Antibody variants against the FAD assembly factor SdhE

The binding site on SdhE, an FAD assembly factor from Alphaproteobacteria, mixes acidic and basic side chains with aliphatic and aromatic ones across helices and loops. An antibody has to cover the nonpolar surface while compensating the neighboring charged groups for the water they lose.

Target sequence: MADSETHEDCPGRDVRLRRLKFRSWHRGIKEMDLILGHFADSALESLTDSELDQYEALIEVEDTVLYNWVTGRENVAPEHDTGLLTRIRTFNHMKGPLWQQ

Starting antibody Fv: VH: QVQLVQSGAEVKKPGASVKVSCKASGYDITFHITNWMRQAPGQGLEWMGWIFALLNAATYADKFQGRVTFTLDTSISTAYMELSRLRSDDTAVYYCARDPSDLGITAFAYWGQGTLVTVSS VL: DVVMTQSPLSLPVTLGQPASISCRSSQSLDEFGEPARLHWYLQKPGQSPQLLIYLVSNRLSGVPDRFSGSGSGTDFTLKISRVEAEDVGVYYCMQNDRGLSTFGQGTKLEIK

Computed backbone of the complex, before any changes:
């Protein structure tokens, strides 16, 4: 494999992605399992390293707080109000925005 | 107060269909998973699947794939489970529930009271 | 498909004595420092199931402290330190990893 620090061919990136997918499916709230788990399975491999850093920080947020942000019940803290969070909130298994209809 | 209230007991003949309702109150069912389980007399619990409005998706356990359909009417806060081509071994109490891993600050896992469906010739 | 296997399936216990129920999964339920998605329910006679323990060892509010859960990997245990009459019923373990749920067969606890 390439010895690049880029996101595509690094063996450490493969382990990182597997861990992040696992953690996305293992939340304290099953709703967050489904929201994050499906997003992760679809999108994590395409994220840049910077976006992966944002994702790692985001999934460390307490599940109740994160659930309220993703569902729009509370305003997102500024440090997490990112394009990545927007992608998660608009991810749609039926090819449309989750929250914009 | 979170509450799940199911429709009343039903008696059906083999080959018919049954549709069990589960009315949710105290929360918006759009934002929560509704699970369905059943329990035949003297037997253990079986998970049948879930429906989740935010994902516009449902998952069915393999045993029930092709015979069960979950739907929602969010305007009246009600989930439905329809089981078709009934057989006598579909006789069971059917339950709706919110996911038991829901850990909101004061939340508890919530089950409906159960609906007995009897299938007999 | 994760299979959950409980033992024993029938558990007669003398009042005041301890009880222990085992639950085994066909594959590991924990990795990467995350707790297993393993829960315990009690179904008392004539009632809907009720959640006792979530995520292996966390008692739901209102559950007596004589109930405890433990385990990791594929092996999980529910213990009752001193069985009381109101503990009679069928105990189920359940896993709900990756959007799928599986119950164990149940353990019927009875006072002998």
């Amino acid at each position: 494999m390439a010895d690049s620090e880029t996101h595509e061919d690094c063996p450490g990136r493969d382990v990182r992605l597997r861990r992040l997918k696992f953690r996305s499916w293992h939340r304290g709230i099953k709703e967050m399992d489904l929201i994050l788990g499906h997003f992760a399975d679809s999108a994590l491999e395409s994220l840049t390293d910077s976006e992966l850093d944002q994702y790692e920080a985001l999934i460390e947020v307490e599940d109740t707080v994160l659930y309220n942000w993703v569902t729009g019940r509370e305003n997102v803290a500024p440090e997490h109000d990112t394009g990545l969070l927007t992608r998660i909130r608009t991810f749609n298994h039926m090819k449309g925005p989750l929250w914009q209809q | 107060q979170v509450q799940l209230v199911q429709s009343g007991a039903e008696v059906k003949k083999p080959g018919a269909s049954v549709k069990v309702s589960c009315k949710a109150s105290g929360y918006d069912i759009t934002f929560h998973i509704t699970n369905w389980m059943r329990q035949a007399p003297g037997q253990g619990l079986e998970w049948m699947g879930w429906i989740f409005a935010l994902l516009n998706a449902a998952t069915y356990a393999d045993k029930f794939q092709g015979r069960v359909t979950f739907t929602l009417d969010t305007s009246i806060s009600t989930a439905y489970m329809e089981l078709s081509r009934l057989r006598s071994d579909d006789t069971a109490v059917y339950y709706c529930a919110r996911d038991p891993s829901d850990l909101g600050i004061t939340a508890f896992a919530y089950w409906g009271q159960g609906t007995l469906v009897t299938v007999s010739s | 498909d994760v299979v959950m296997t409980q033992s024993p399936l029938s558990l007669p216990v003398t009042l005041g004595q301890p009880a222990s129920i085992s639950c085994r999964s066909s594959q590991s339920l924990d990795e990467f420092g995350e707790p297993a998605r393993l829960h315990w329910y009690l179904q008392k006679p004539g009632q809907s199931p009720q959640l006792l323990i979530y995520l292996v060892s966390n008692r739901l509010s209102g559950v007596p402290d004589r109930f405890s859960g433990s385990g990791s990997g594929t092996d999980f245990t529910l213990k009752i330190s001193r069985v009381e009459a109101e503990d009679v019923g069928v105990y189920y373990c359940m896993q709900n990893d990756r959007g799928l749920s599986t119950f164990g067969q149940g353990t019927k606890l009875e006072i002998k």

All structures and binding outcomes here come from computation, and none has been measured. Numbering runs sequentially along each chain. Each trial makes one mutation in the incumbent, the best design so far, and is judged against it.

The first trial is heavy-chain S101Q in CDR-H3, where the serine only grazes target I29 and K30. The calculation strongly favors it, and it becomes the incumbent. Glutamine rests against target I29 and hydrogen-bonds to target E31, which loses its bond to heavy-chain H32. Among other shifts, heavy-chain T106 now meets target K30. The longer side chain probably helps by reaching both a nonpolar surface and a carboxylate.

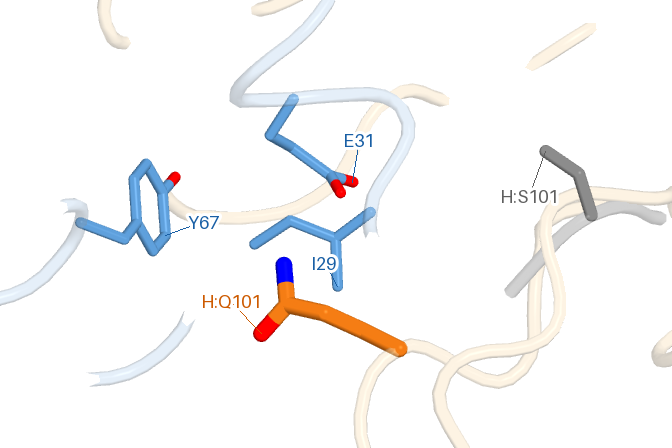
Heavy-chain S101Q near target I29, E31 and Y67, with the old binder overlaid on the new pose, the old side chain gray, the new one orange and target residues blue. Throughout, dashed lines are the polar contacts of just the one model drawn; only those that persist from model to model count as bonds in the text.

Heavy-chain L55S replaces a CDR-H2 leucine lying against target L34, H93 and M94. It is predicted to be very harmful, so leucine stays. Serine touches target W99 instead, and a small polar group probably cannot cover the largely nonpolar patch that leucine occupies.

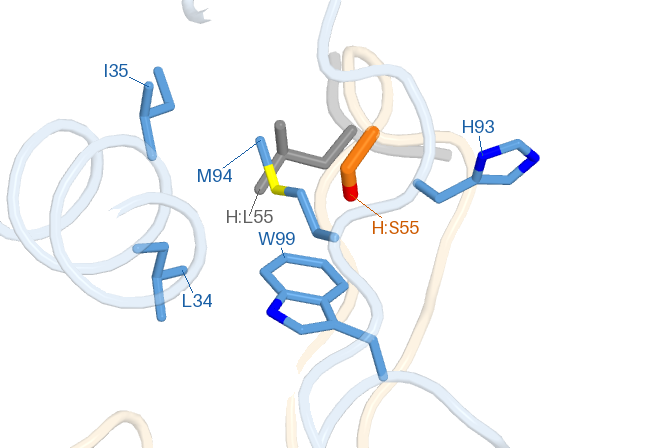
Heavy-chain L55S with target L34, I35, H93, M94 and W99.

In CDR-H3, heavy-chain T106R changes a threonine that contacts target G28, I29 and K30. The calculation disfavors it. Arginine keeps those contacts, hydrogen-bonds to the backbone of target R27 and forms a salt bridge with target D33, but the backbone hydrogen bond between light-chain N96 and target K30 disappears. Fitting in a long, charged side chain may cost more than its new bonds return.

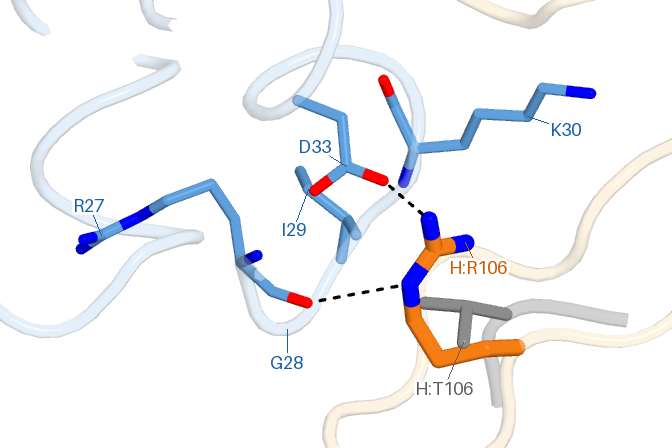
Heavy-chain T106R with target R27, G28, I29, K30 and D33.

Heavy-chain Q101H exchanges the glutamine that touches target I29 and bonds to target E31. The mutation is predicted to be harmful. Histidine lies against target I29, E31 and Y67 without the hydrogen bond, which suggests that packing does not fully replace it.

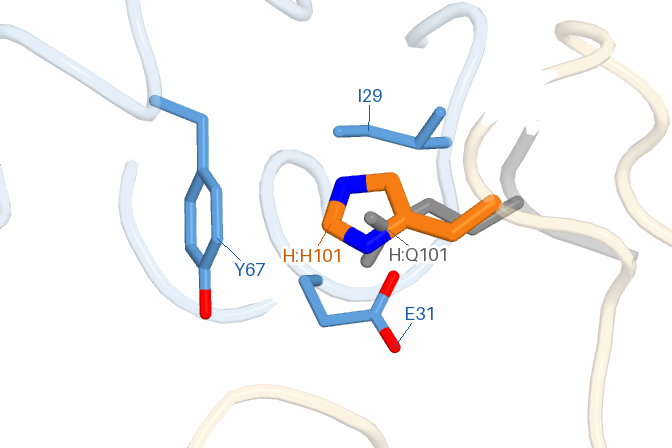
Heavy-chain Q101H beside target I29, E31 and Y67.

Heavy-chain F31H alters a CDR-H1 phenylalanine that sits against target Y67, T71 and R73 and has a backbone hydrogen bond with Y67. It is disfavored by the calculation. Histidine retains all of this and adds a hydrogen bond to Y67, while light-chain E31 loses a salt bridge with target R18. The larger, less polar phenyl ring may suit this surface better.

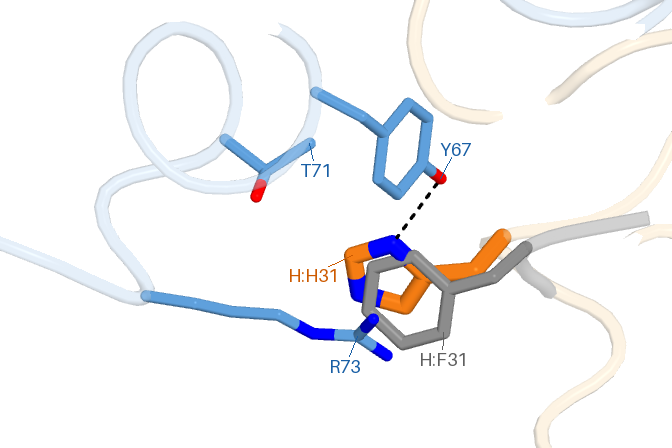
Heavy-chain F31H beside target Y67, T71 and R73.

The next trial, heavy-chain P100D, replaces a CDR-H3 proline with no lasting target contact. It is predicted to be helpful and joins S101Q in the incumbent. Aspartate has no lasting contact either, so the contacts do not explain the gain. A change in loop shape or overall charge is possible.

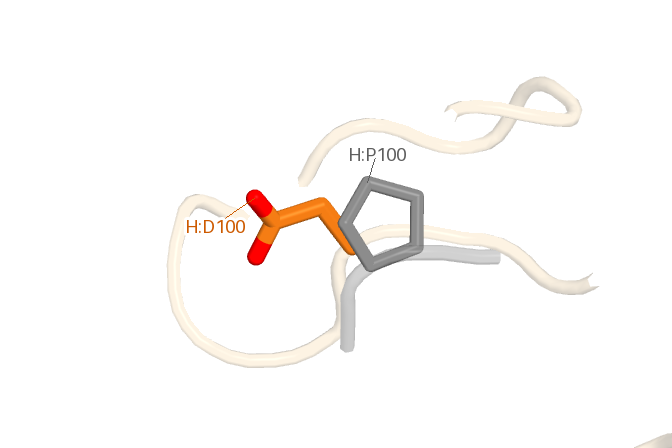
Heavy-chain P100D, with no target residue near enough to draw.

Light-chain E34Q neutralizes a CDR-L1 glutamate that leans on target F22 and forms a salt bridge with target R23. It is predicted to be harmless but no improvement, and the incumbent stands. Glutamine keeps the F22 contact and gives up the salt bridge, which apparently contributes little.

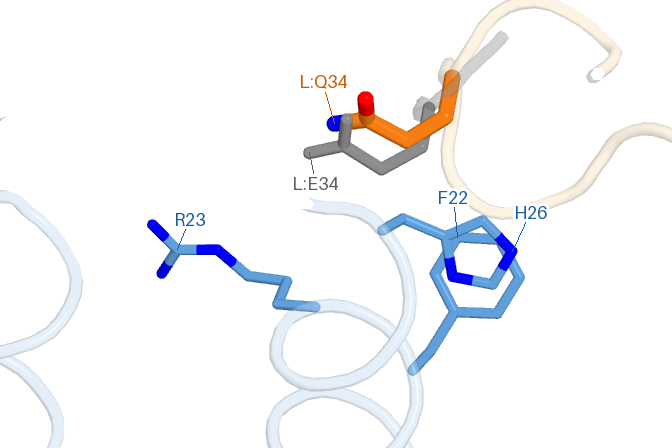
Light-chain E34Q with target F22, R23 and H26.

Heavy-chain T106Y puts an aromatic ring in place of the threonine touching target I29 and K30. The calculation strongly disfavors it. Tyrosine finds no stable contact, light-chain N96 loses its backbone bond with target K30, and heavy-chain L55 leaves target H93. The ring is probably too bulky for this position.

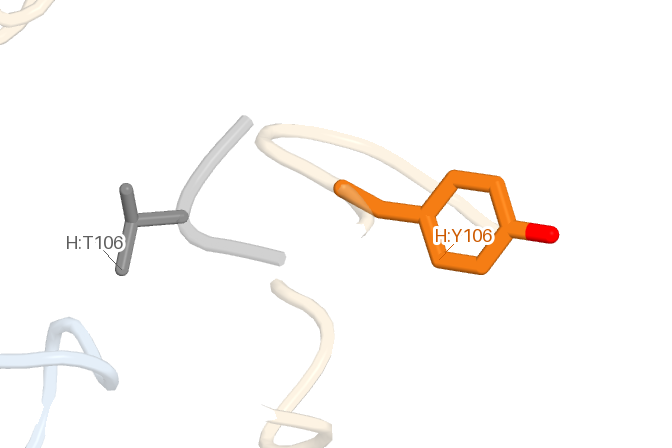
Heavy-chain T106Y, with the old binder overlaid on the new pose and no target residue near enough to draw.

Heavy-chain Q101A shortens the glutamine, which in this incumbent contacts target I29 and Y67 and bonds to target E31. This is predicted to be very harmful. Alanine reaches only I29, and heavy-chain D99 now lies near the like charge of target E31. Lost packing and a carboxylate deprived of its partner probably both contribute.

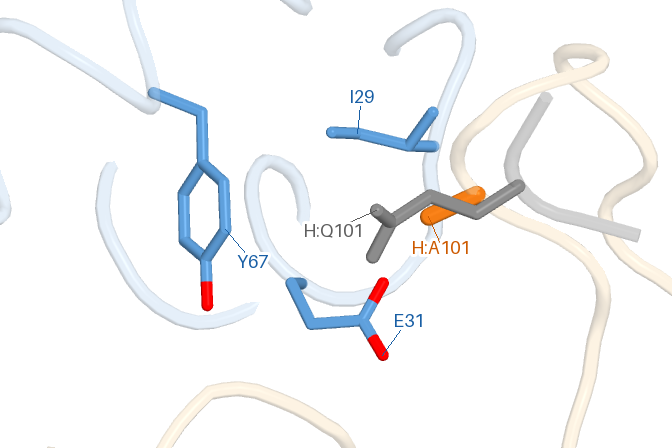
Heavy-chain Q101A with target I29, E31 and Y67.

Heavy-chain Q101I offers a branched hydrocarbon to the same glutamine's partners, target I29, E31 and Y67. It is strongly disfavored by the calculation. Isoleucine touches them all, but its side chain cannot hydrogen-bond. Heavy-chain D99 again approaches target E31, and contacts elsewhere drop away. Covering that carboxylate without bonding to it seems costly.

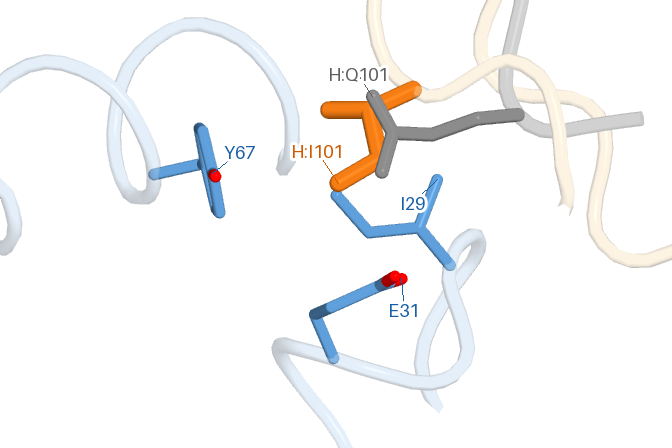
Heavy-chain Q101I with target I29, E31 and Y67.

In CDR-L3, light-chain G99R adds a side chain where glycine only brushes target W25, K30 and L34. It is predicted to be harmful. The new arginine settles on no target residue. Neighboring light-chain R98 gains a backbone hydrogen bond with target K30 but loses its salt bridge with target D41, and heavy-chain L55 and T106 lose some packing. A long cation next to another may unsettle the loop.

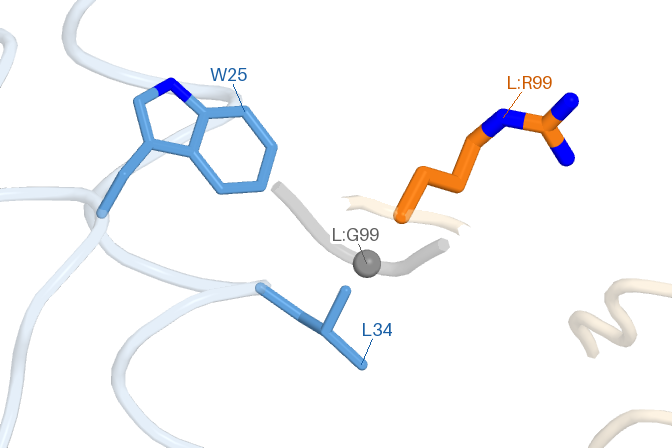
Light-chain G99R near target W25 and L34.

Heavy-chain I29L changes a CDR-H1 isoleucine that has no consistent contact with the target. The swap is predicted to be harmless, without benefit, and is not kept. Leucine also stays off the target, which probably accounts for the tolerance, although heavy-chain L55 loses touch with target H93.

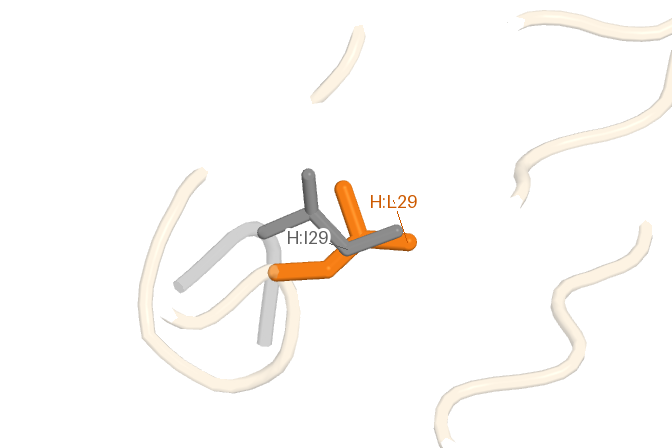
Heavy-chain I29L, with no target residue within drawing range.

Heavy-chain I33H replaces a CDR-H1 isoleucine that nestles against target K30, E31 and L34 and has a backbone hydrogen bond with E31. The calculation strongly disfavors it. The complex cannot be modelled reliably, so the new contacts are unknown. A flat, polar ring may fit poorly where the hydrocarbon sits.

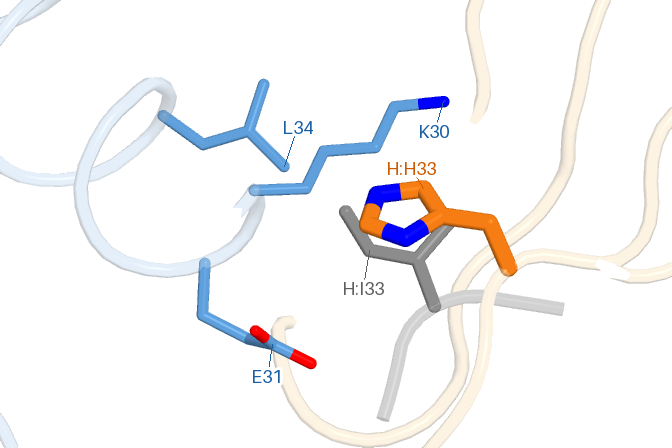
Heavy-chain I33H with target K30, E31 and L34.

Heavy-chain L54V trims a CDR-H2 leucine that rests on target Y67. It is predicted to be helpful and enters the incumbent alongside P100D and S101Q. Valine meets target T71 instead, while light-chain F32 loses contact with target R18. The shorter side chain may sit more comfortably against this helix, though the contacts give no clear reason.

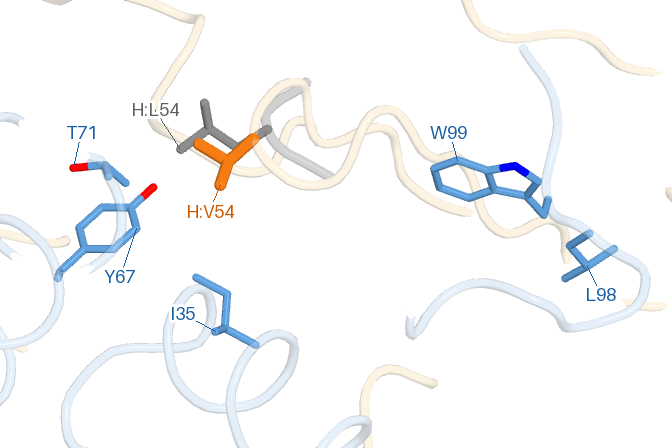
Heavy-chain L54V with target I35, Y67, T71, L98 and W99.

Heavy-chain I33E introduces an acid where isoleucine touches target K30, E31 and L34. It is predicted to be very harmful. No trustworthy binding geometry emerges. Plausibly, burying a carboxylate near target E31 and L34 outweighs any attraction to K30.

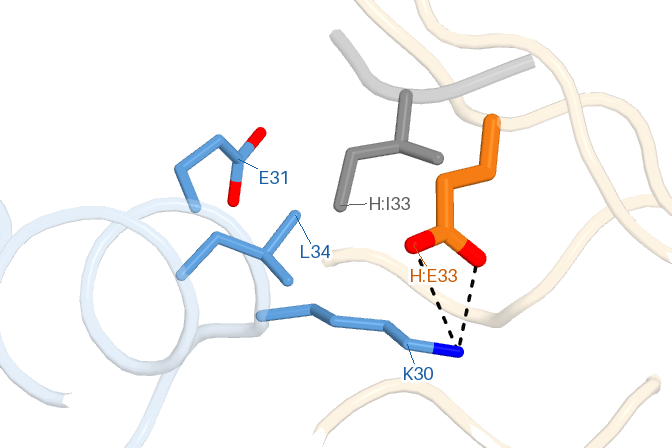
Heavy-chain I33E with target K30, E31 and L34.

Heavy-chain I33T gives that same position, against target K30, E31 and L34, a smaller branched side chain with a hydroxyl. The calculation strongly disfavors the change. Threonine keeps the backbone bond and adds a hydrogen bond to target E31, but no longer touches K30 or L34, and heavy-chain D99 comes near the charge of E31. Nonpolar packing appears to matter more here than an extra polar bond.

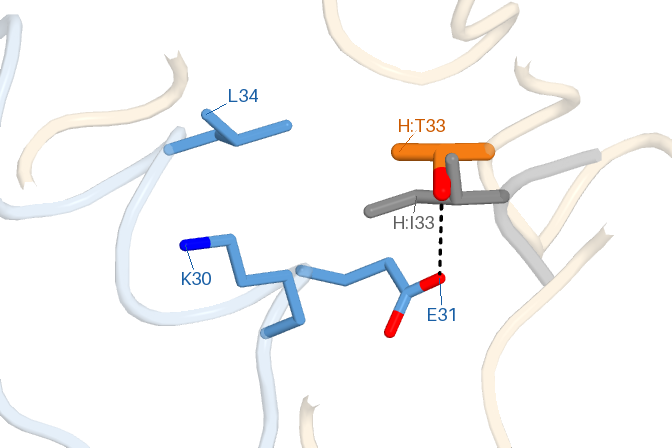
Heavy-chain I33T with target K30, E31 and L34.

Light-chain G99N places an amide at the glycine that skims target W25, K30 and L34. It is predicted to be harmless and leaves the incumbent unchanged. Asparagine hydrogen-bonds to target H38, and light-chain R98 gains a backbone bond with target K30. These gains may only offset the cost of desolvating and accommodating the amide.

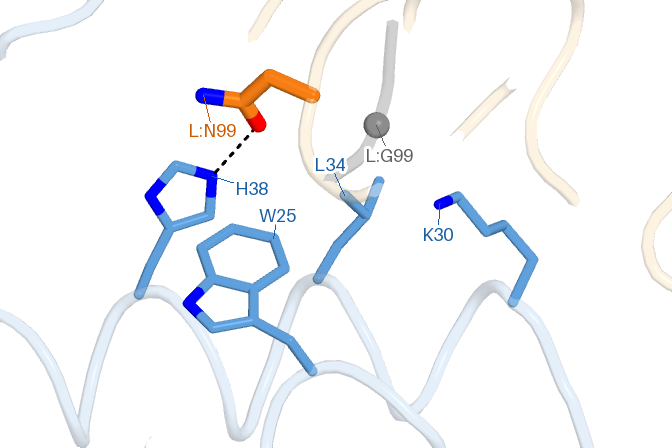
Light-chain G99N with target W25, K30, L34 and H38.

Heavy-chain T106I replaces the threonine on target I29 and K30 with a similarly branched hydrocarbon. The calculation neither favors nor disfavors it, so threonine stays. Isoleucine makes the same contacts, suggesting that compact shape matters more than the hydroxyl.

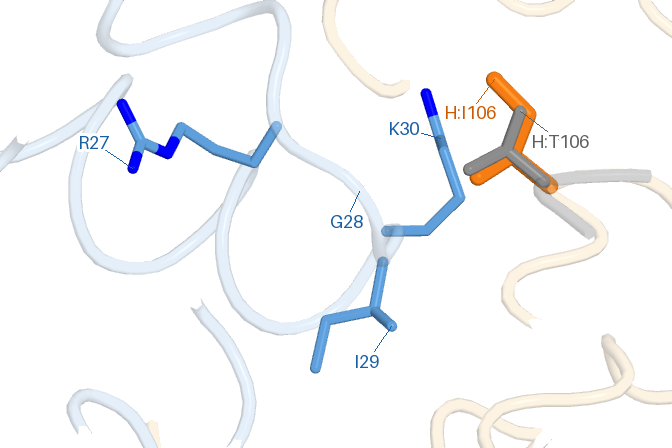
Heavy-chain T106I with target R27, G28, I29 and K30.

The best design overall is heavy-chain L54V+P100D+S101Q. The calculation strongly favors it over the start and models its interface with confidence.

Final sequence: VH: QVQLVQSGAEVKKPGASVKVSCKASGYDITFHITNWMRQAPGQGLEWMGWIFAVLNAATYADKFQGRVTFTLDTSISTAYMELSRLRSDDTAVYYCARDDQDLGITAFAYWGQGTLVTVSS VL: DVVMTQSPLSLPVTLGQPASISCRSSQSLDEFGEPARLHWYLQKPGQSPQLLIYLVSNRLSGVPDRFSGSGSGTDFTLKISRVEAEDVGVYYCMQNDRGLSTFGQGTKLEIK

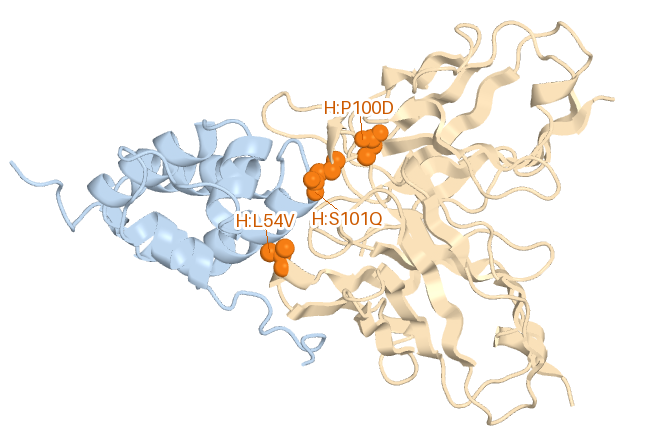
The whole final complex, with the target pale blue, the antibody pale orange and the side chains of heavy-chain L54V+P100D+S101Q as orange spheres.

The predictions favor a binder centered on the target stretch from I29 to I35, with support around target Y67. Heavy-chain position 101 does best with glutamine, which both packs and hydrogen-bonds to target E31. Heavy-chain I33 and L55 supply aliphatic cover for target L34, and heavy-chain position 106 suits a compact, branched threonine or isoleucine against target I29 and K30. Near target Y67 and T71, phenylalanine is preferred to histidine at heavy-chain 31, and valine to leucine at heavy-chain 54. Aspartate is favored over proline at heavy-chain 100 despite having no lasting contact.

The light chain covers target F22, W25 and H26, and tolerates neutral amides at its positions 34 and 99. The predictions argue against polar replacements at heavy-chain 33 and 55, losing the hydrogen bond at heavy-chain 101, bulky residues at heavy-chain 106, and arginine at light-chain 99. On this surface, an added hydrogen bond or salt bridge does not by itself bring a predicted gain.